We started with an antibody Fv whose heavy and light chains sat side by side against the target, a DUF1508 domain-containing protein.

The target sequence was: MSVVLTIKESRHGLWRICSGPDVLFDRLRFAHAIRLGRGLAREEHDSSGAAARVEMICNDFSIPLVQYAETPRPRVAVAS

The starting design was: VH: QVQLQESGPGLVKPSETLSLTCTVSGFSVGGYFWHWVRQAPGKGLEWLGVIGGNVYEFYNTPFTSRLTISVDTSKNQFSLKLSSVTAADTAVYYCARLGPLRGSHWGQGTLVTVSS VL: EIVLTQSPDFQSVTPKEKVTITCRASQSVINVLHWYQQKPDQSPKLLIKHASQLLSGIPSRFSGSGSGTDFTLTINSLEAEDAATYYCQQTVGYYFTFGQGTKLEIK

Folding the sequences together gives this model.
């Protein structure tokens, strides 16, 4: 499953991080929102190998901040 | 699957430093958002703090002067140090991964008693 | 700091009854509120995330609702195994907080 996190301003000077319709964090200062969003995407990718990315939303523009491609799954021989 | 296990002394003398280690398996500790939570006997859960991303750490306000959380990537562990303990610090201490995307993972907890 | 106040602190209930536990936040947490179950001598277990999203493997008799400052955990047709302490938790900001807990016992 791919994960797309969005970071957008929810109030003057405060930011939120969403995964689709779900608000994960709100009331973050900008620098913290960026670090936290990048960390969440990395954590999801490291845990599952899934594609993950972070986009920042500014005035209806989407700005990519980080992107992790899906990690190919190694084939595992199953003993009988 | 992520597994967490607390370790450390079960008895600490007043005024000394409480030290606990959480050993993480199934996932790199260099991942993000490792928490400590405690629960005094018969009481509720109290969030202590979080560490992640090498630059991201926050402590619950009452603990900012006494609490340090740190990460040791070579041992895949993260740790808690709480200085100047009193009997009020007697509790079960849990290490946890409380990520918003993947649910929560908790250690089994370790009781630390602060007593002379 | 966001304070979460649960009600009631304690409730003794008969099996098969409907149980309602409330959590009130001192300021809006949107829907970034989660419910945990803790049985004696066990670690907390996440039941519901984001007010109403039931975790995989949790019985459907558990449900959650609410947004903003007022939230409810409901157990339809209580089972004996549901005797536990329940906590709400908010994670909307930098600092997480838990409610004080609601202990349920079976009559």
């Amino acid at each position: 499953m791919s994960v797309v996190l969005t970071i957008k301003e929810s109030r003057h000077g405060l930011w939120r991080i969403c995964s689709g319709p779900d608000v994960l964090f709100d009331r973050l200062r900008f620098a913290h929102a960026i670090r936290l969003g990048r960390g969440l995407a990395r954590e999801e990718h490291d845990s599952s190998g899934a594609a993950a990315r972070v986009e920042m939303i500014c005035n209806d523009f989407s700005i990519p901040l980080v992107q992790y491609a899906e990690t190919p799954r190694p084939r595992v021989a199953v003993a009988s | 699957q992520v597994q967490l296990q607390e370790s450390g002394p079960g008895l600490v003398k007043p005024s000394e430093t409480l030290s606990l280690t959480c050993t993480v398996s199934g996932f790199s500790v260099g991942g993000y958002f490792w928490h400590w939570v405690r629960q005094a006997p018969g009481k509720g859960l109290e969030w202590l703090g979080v560490i992640g991303g090498n630059v991201y750490e926050f402590y619950n306000t009452p603990f900012t002067s006494r609490l340090t959380i740190s990460v040791d990537t070579s041992k895949n562990q993260f740790s808690l140090k709480l200085s100047s303990v009193t009997a009020a610090d007697t509790a079960v201490y849990y290490c946890a991964r409380l990520g918003p995307l993947r649910g929560s993972h908790w250690g089994q907890g370790t009781l630390v008693t602060v007593s002379s | 700091e966001i304070v979460l106040t649960q009600s009631p602190d304690f409730q003794s209930v008969t099996p098969k009854e409907k149980v309602t536990i409330t959590c009130r936040a001192s300021q809006s947490v949107i829907n970034v509120l989660h419910w945990y179950q803790q049985k004696p001598d066990q670690s907390p277990k996440l039941l519901i995330k984001h007010a109403s999203q039931l975790l995989s493997g949790i019985p459907s008799r558990f449900s959650g609702s609410g947004s903003g400052t007022d939230f409810t955990l409901t157990i339809n047709s209580l089972e004996a195994e549901d005797a536990a302490t329940y906590y709400c938790q908010q994670t909307v900001g930098y600092y997480f907080t838990f409610g004080q807990g609601t202990k349920l016992e079976i009559k």

Nothing was measured at the bench: every structure and every effect on binding was a model's prediction. Numbering runs sequentially along each chain, and residues without a heavy-chain or light-chain label belong to the target.

Heavy-chain F33 lay against the target's helical residues L36, G39 and L40, while heavy-chain R97 and R102 formed salt bridges with E43 and E44. Heavy-chain P100 rested on L24, F25 and L40. The light chain mostly covered the strand and loop from V23 to L28. Each round modified the best design so far, the baseline.

In round one, with heavy-chain G99->R, the modelled complex seemed far more tightly bound. Glycine had made no lasting contact, whereas arginine formed a salt bridge with E44. A second positive charge at that glutamate plausibly outweighed the packing lost elsewhere on L24 and L28. This variant became the baseline.

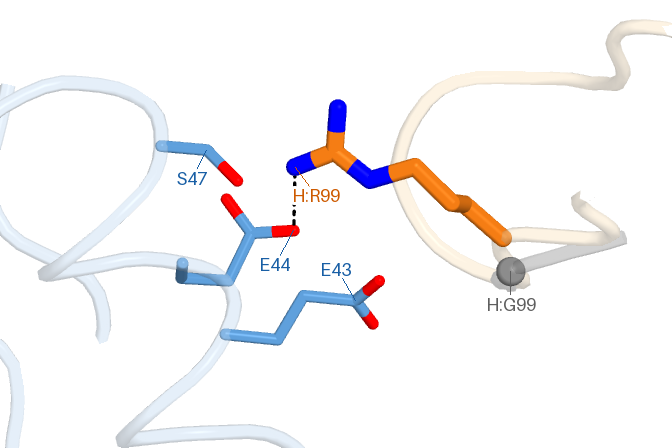
Heavy-chain G99->R is shown near E43, E44 and S47, with the old residue gray, the new one orange and target residues blue. The close-ups each come from a single predicted structure, whose polar contacts are dashed; the description keeps to bonds found in a majority of the models.

Round two combined heavy-chain Y32->R with light-chain I30->N and Q53->R, and the predicted grip loosened sharply. The heavy-chain arginine kept tyrosine's packing on E43 and D46, and the light-chain arginine gained a salt bridge with D22. Asparagine, however, only grazed D26, where isoleucine had packed. That loss may have mattered, but no replacement was isolated, and none was kept.

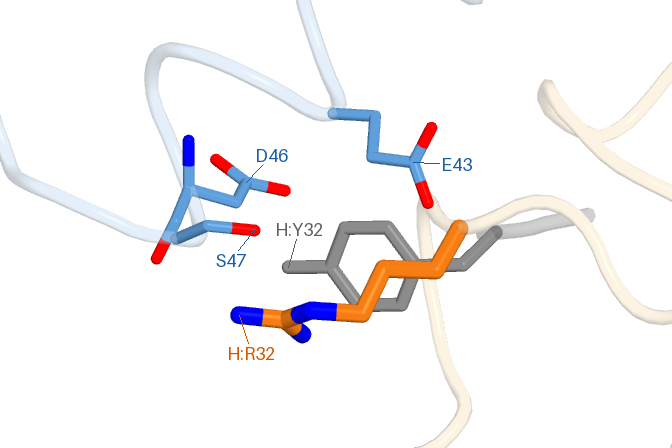
Heavy-chain Y32->R is shown beside E43, D46 and S47.

Round three built heavy-chain L101->R and R102->M and light-chain V92->Y into the baseline, giving a much weaker predicted binder. No reliable pose emerged. The old leucine had packed on L24 and E44, the old arginine had paired with E44, and valine had fitted against D26. Moving the charge and enlarging the valine may have upset these fits.

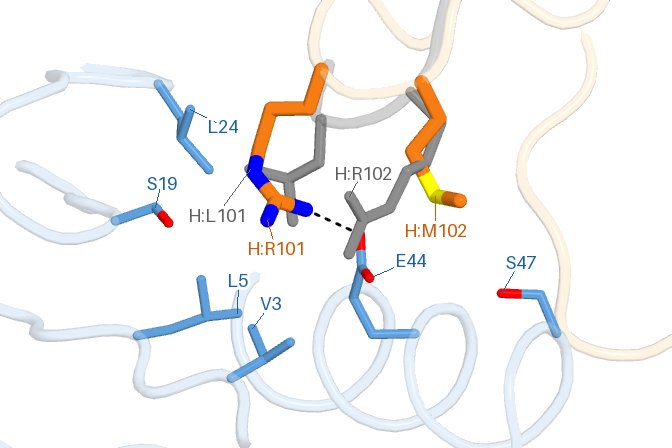
Heavy-chain L101->R and R102->M appear with target residues including L24, E44 and S47.

Round four set heavy-chain F33->E against the baseline, and predicted binding strongly favored the baseline. Phenylalanine had covered L36, G39 and L40, but glutamate reached only L36. A charged group was probably a poor substitute for a ring on this nonpolar face of the helix.

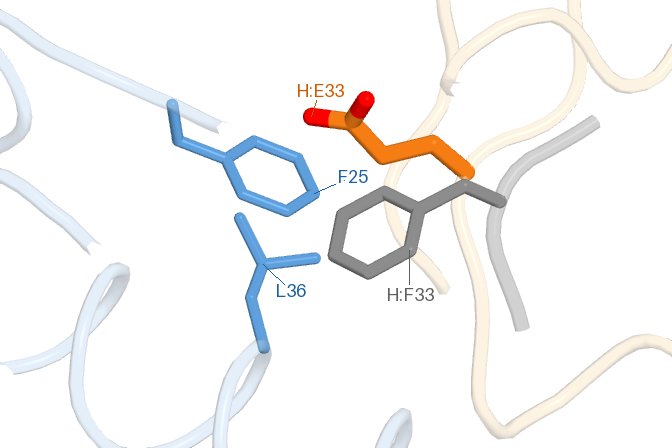
Heavy-chain F33->E is shown near F25 and L36, with the old binder laid onto the new pose.

In round five, with heavy-chain Y32->R alone, the modelled complex seemed about as tightly bound. Arginine preserved the packing on E43 and D46 and hydrogen-bonded to the backbone of D46. It formed no salt bridge despite its acidic neighbors, perhaps explaining the tie, and was not adopted here. This pointed to the light-chain pair as the source of round two's loss.

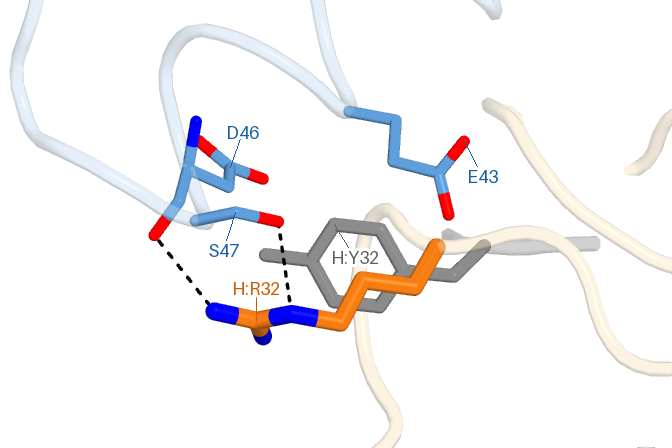
Heavy-chain Y32->R appears alongside E43, D46 and S47.

Round six brought heavy-chain F33->S together with light-chain S28->Y and Q53->Y, and the computed grip loosened greatly. Serine gained a hydrogen bond to E43 but surrendered the ring's packing on the helix, a likely cost. The tyrosines offered little: the first retained a backbone hydrogen bond to R27, and the second found no steady partner.

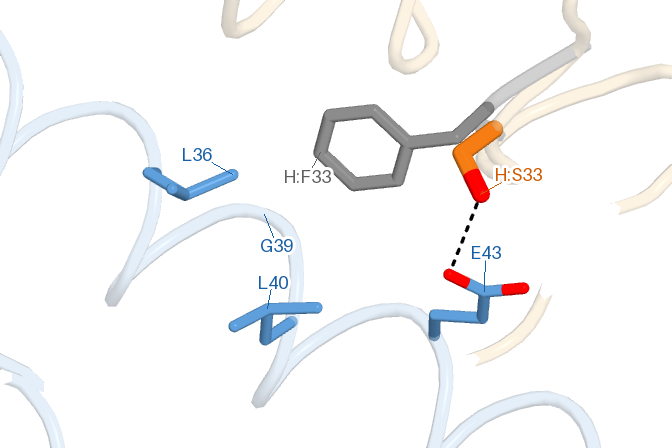
Heavy-chain F33->S is drawn with L36, G39, L40 and E43.

Round seven's variant, light-chain T91->I, was predicted to be a far weaker binder. Threonine had only brushed L24 and F25, while isoleucine packed on F25. The contacts did not explain the loss.

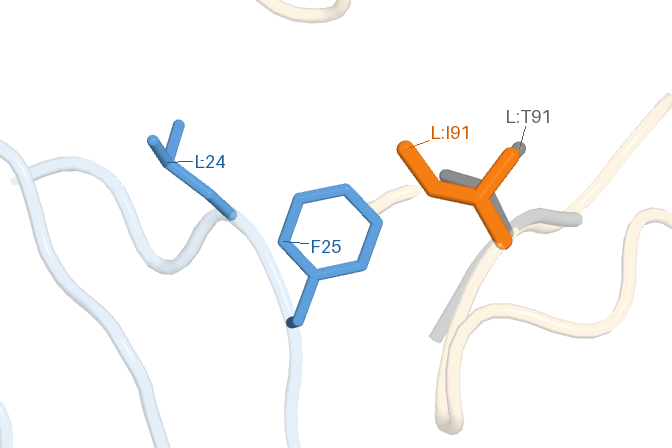
Light-chain T91->I is shown next to L24 and F25.

Round eight compared heavy-chain R102->Y with the baseline, and the advantage in predicted binding went to the baseline. Tyrosine still packed on E44, but a hydrogen bond took the place of the salt bridge. The glutamate apparently preferred a charged partner, although lost contacts with L40 and S47 elsewhere may have contributed.

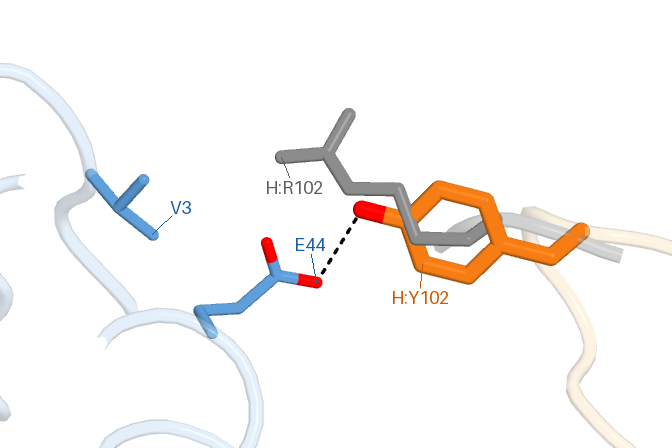
Heavy-chain R102->Y appears with V3 and E44.

In round nine, with heavy-chain Y32->L, the complex seemed roughly as tightly bound in the prediction. Leucine gave up D46, packed on G39 and E43, and made a backbone hydrogen bond to E43. The position seemed to tolerate quite different side chains, and the baseline stood.

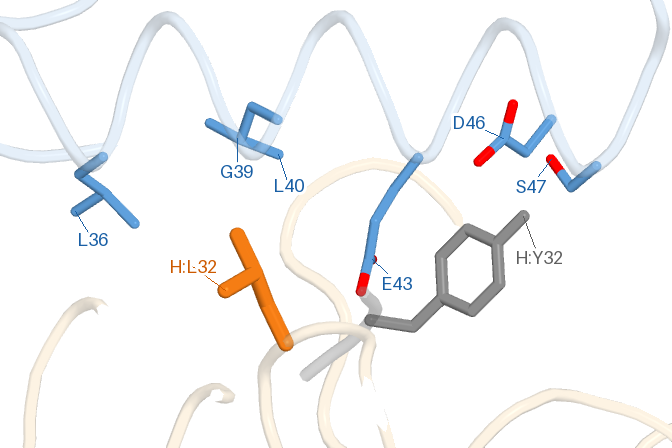
Heavy-chain Y32->L is shown among target residues including G39, E43 and D46.

Round ten joined heavy-chain Y32->R and P100->S to light-chain I30->S, and the predicted grip slackened badly, leaving the pose uncertain. Proline had packed on F25 and L40, and isoleucine on D26. Since the arginine alone had been neutral, the small polar serines were the likelier cause.

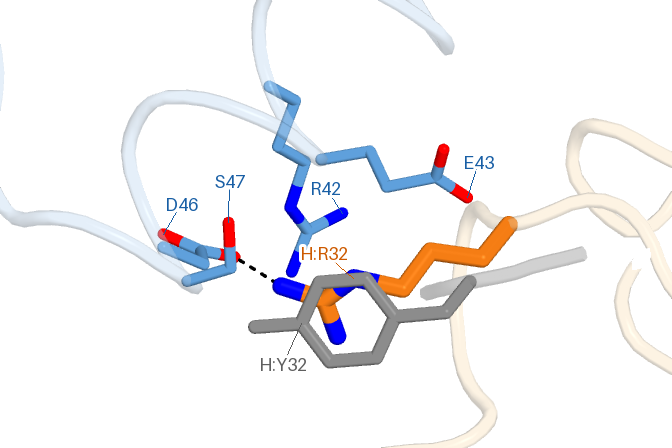
Heavy-chain Y32->R is drawn with R42, E43, D46 and S47.

Round eleven's variant carried heavy-chain F33->W and light-chain I30->E and V92->R, and it was computed to be much the weaker binder. It could not be placed with confidence. Tryptophan may have crowded the helical patch that phenylalanine covered, or the charged residues may have disrupted packing around D26.

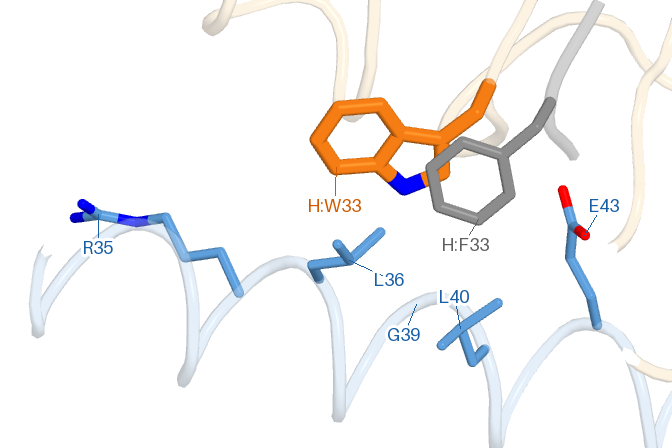
Heavy-chain F33->W appears with R35, L36, G39, L40 and E43.

Round twelve weighed light-chain N31->D, V32->F and H50->F against the baseline, which kept a large lead in predicted binding. The phenylalanine replacing valine extended its contact from V23 through D26, the other ring only skimmed V23 and L24, and aspartate held nothing. Meanwhile, heavy-chain R97, P100 and L101 each lost a contact, suggesting that light-chain bulk came at the heavy chain's expense.

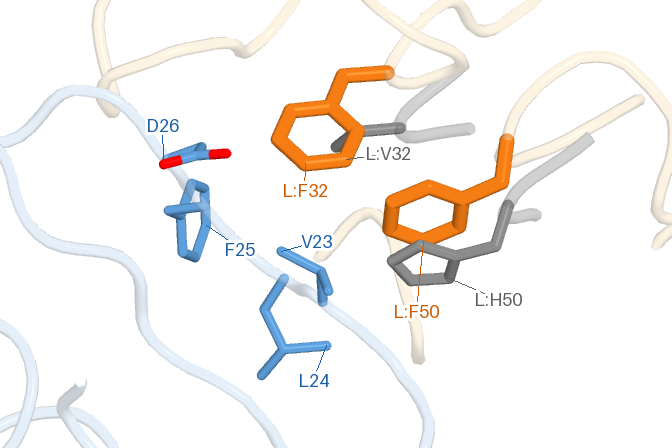
Light-chain V32->F and H50->F are shown beside V23, L24, F25 and D26.

In round thirteen, with heavy-chain F33->I and light-chain G93->A and Y94->L, the modelled complex seemed more loosely bound. Alanine hardly reached D26, and leucine added L28 to tyrosine's contacts with F25 and L36. Isoleucine kept L40 but lost L36 and G39, hinting that the helix needed breadth as well as hydrophobicity.

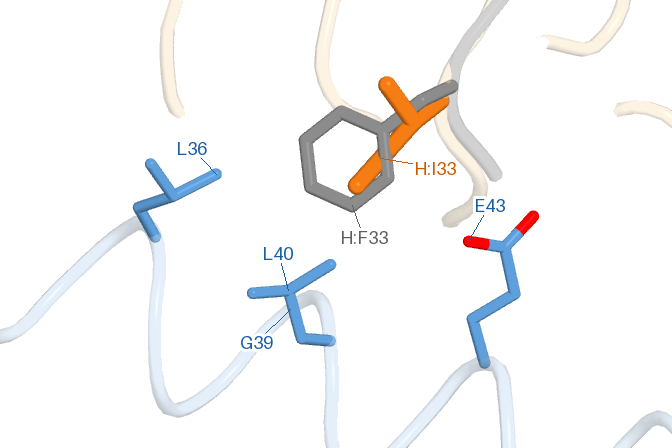
Heavy-chain F33->I is drawn with L36, G39, L40 and E43.

Round fourteen made heavy-chain Y32->W, R97->G and R102->E, and the expected grip loosened drastically, with no dependable pose. The arginines had formed salt bridges with E43 and E44. Removing both and introducing a negative charge plausibly turned attraction into repulsion, though tryptophan's part was unknown.

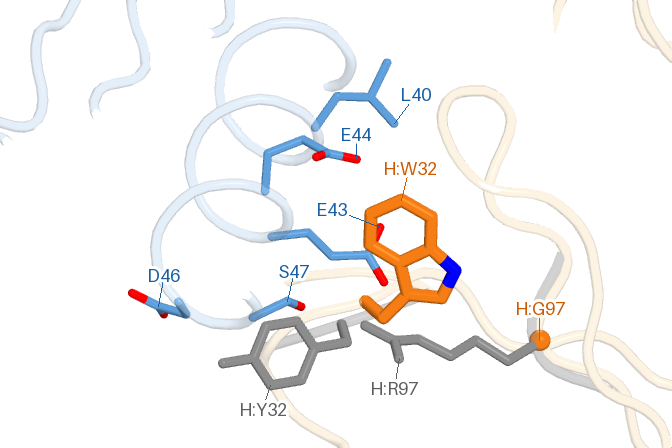
Heavy-chain Y32->W and R97->G appear near L40, E43, E44, D46 and S47, with the variant laid onto the earlier design's pose.

Round fifteen built light-chain I30->H from the baseline and gave the weaker predicted binder. Histidine exchanged isoleucine's packing on D26 for a hydrogen bond and leaned on V23, which light-chain V32 no longer packed against. The polar contact apparently did not repay the lost packing.

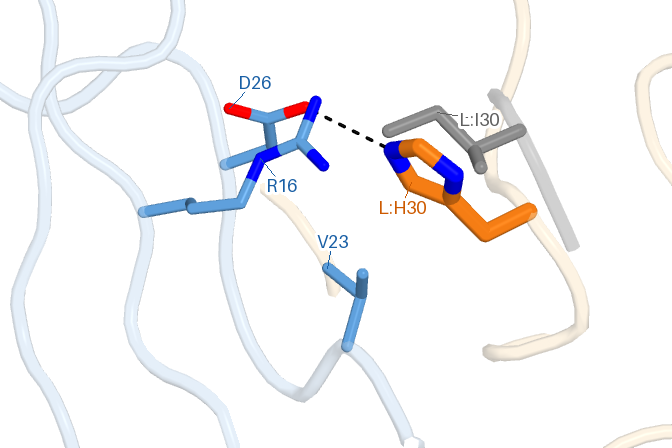
Light-chain I30->H is shown with R16, V23 and D26.

Round sixteen matched heavy-chain R99->N and P100->D plus light-chain N31->S against the baseline, and predicted binding favored the baseline by a wide margin. Asparagine traded the E44 salt bridge for a hydrogen bond to the backbone of L24. Aspartate lost proline's hold on F25 and L40, and serine made no lasting contact. Charge pairing and nonpolar packing probably both suffered.

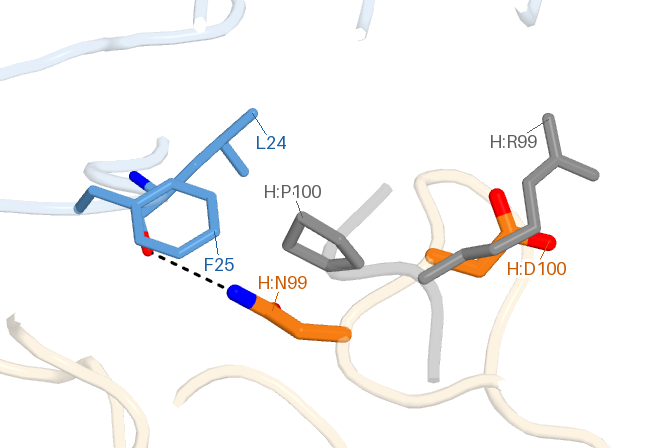
Heavy-chain R99->N and P100->D appear near L24 and F25, with the old binder laid onto the new pose.

In round seventeen, with heavy-chain Y32->R and light-chain Q53->R and G93->E, the modelled complex seemed more tightly bound. The heavy-chain arginine again packed on E43 and D46. Both light-chain positions went from glancing contacts to salt bridges, arginine with D22 and glutamate with R27. Round two had carried the same arginines, so adding the glutamate, retaining light-chain I30, or both presumably made the difference. All three replacements entered the baseline.

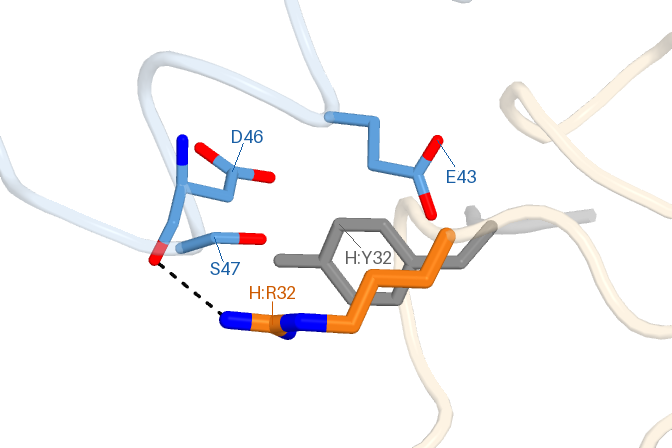
Heavy-chain Y32->R is shown with E43, D46 and S47.

Round eighteen tried heavy-chain G53->P and V55->L with light-chain I30->L, and the predicted grip neither tightened nor loosened appreciably. Proline gained packing on G39 and R42, and the heavy-chain leucine just brushed R35. The light-chain leucine kept isoleucine's contacts with V23 and D26, while light-chain V32 lost V23. Gains and losses may have cancelled, and the baseline stayed.

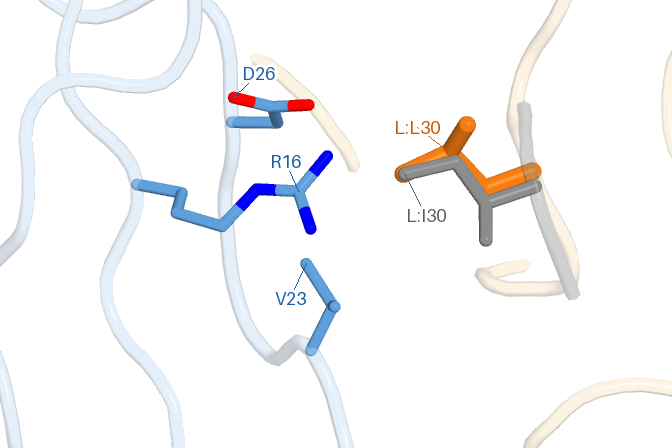
Light-chain I30->L appears beside R16, V23 and D26.

The best design was therefore round seventeen's, carrying heavy-chain Y32->R and G99->R and light-chain Q53->R and G93->E. It was predicted to bind far better than the start, through a confidently modelled interface.

Its sequence was: VH: QVQLQESGPGLVKPSETLSLTCTVSGFSVGGRFWHWVRQAPGKGLEWLGVIGGNVYEFYNTPFTSRLTISVDTSKNQFSLKLSSVTAADTAVYYCARLRPLRGSHWGQGTLVTVSS VL: EIVLTQSPDFQSVTPKEKVTITCRASQSVINVLHWYQQKPDQSPKLLIKHASRLLSGIPSRFSGSGSGTDFTLTINSLEAEDAATYYCQQTVEYYFTFGQGTKLEIK

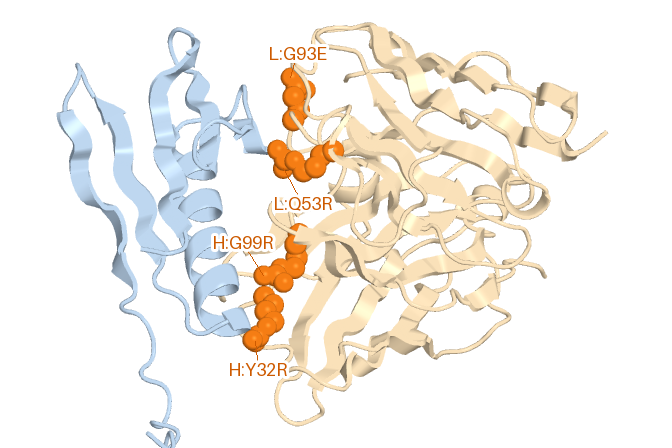
The whole final complex is shown with the target pale blue, the binder pale orange and the side chains changed from the start as orange spheres.

So what did this target want? The predictions favored positive charge facing E43 and E44, supplied by heavy-chain R97, R99 and R102, with heavy-chain R99 the only gain traced to a single replacement. Beside those charges, they favored nonpolar cover: the ring of heavy-chain F33 over L36, G39 and L40, and compact heavy-chain P100 against F25 and L40. Near V23 and D26, they favored an aliphatic side chain such as light-chain I30, with modestly sized light-chain V32, T91 and V92 left in place. Light-chain R53 and E93, opposite D22 and R27, were favored as part of a combination, while heavy-chain position 32 accepted tyrosine, arginine or leucine.

The predictions argued against removing the arginines facing E43 and E44, putting polar groups on the nonpolar patch, and adding bulk near F25, even where that bulk made new contacts.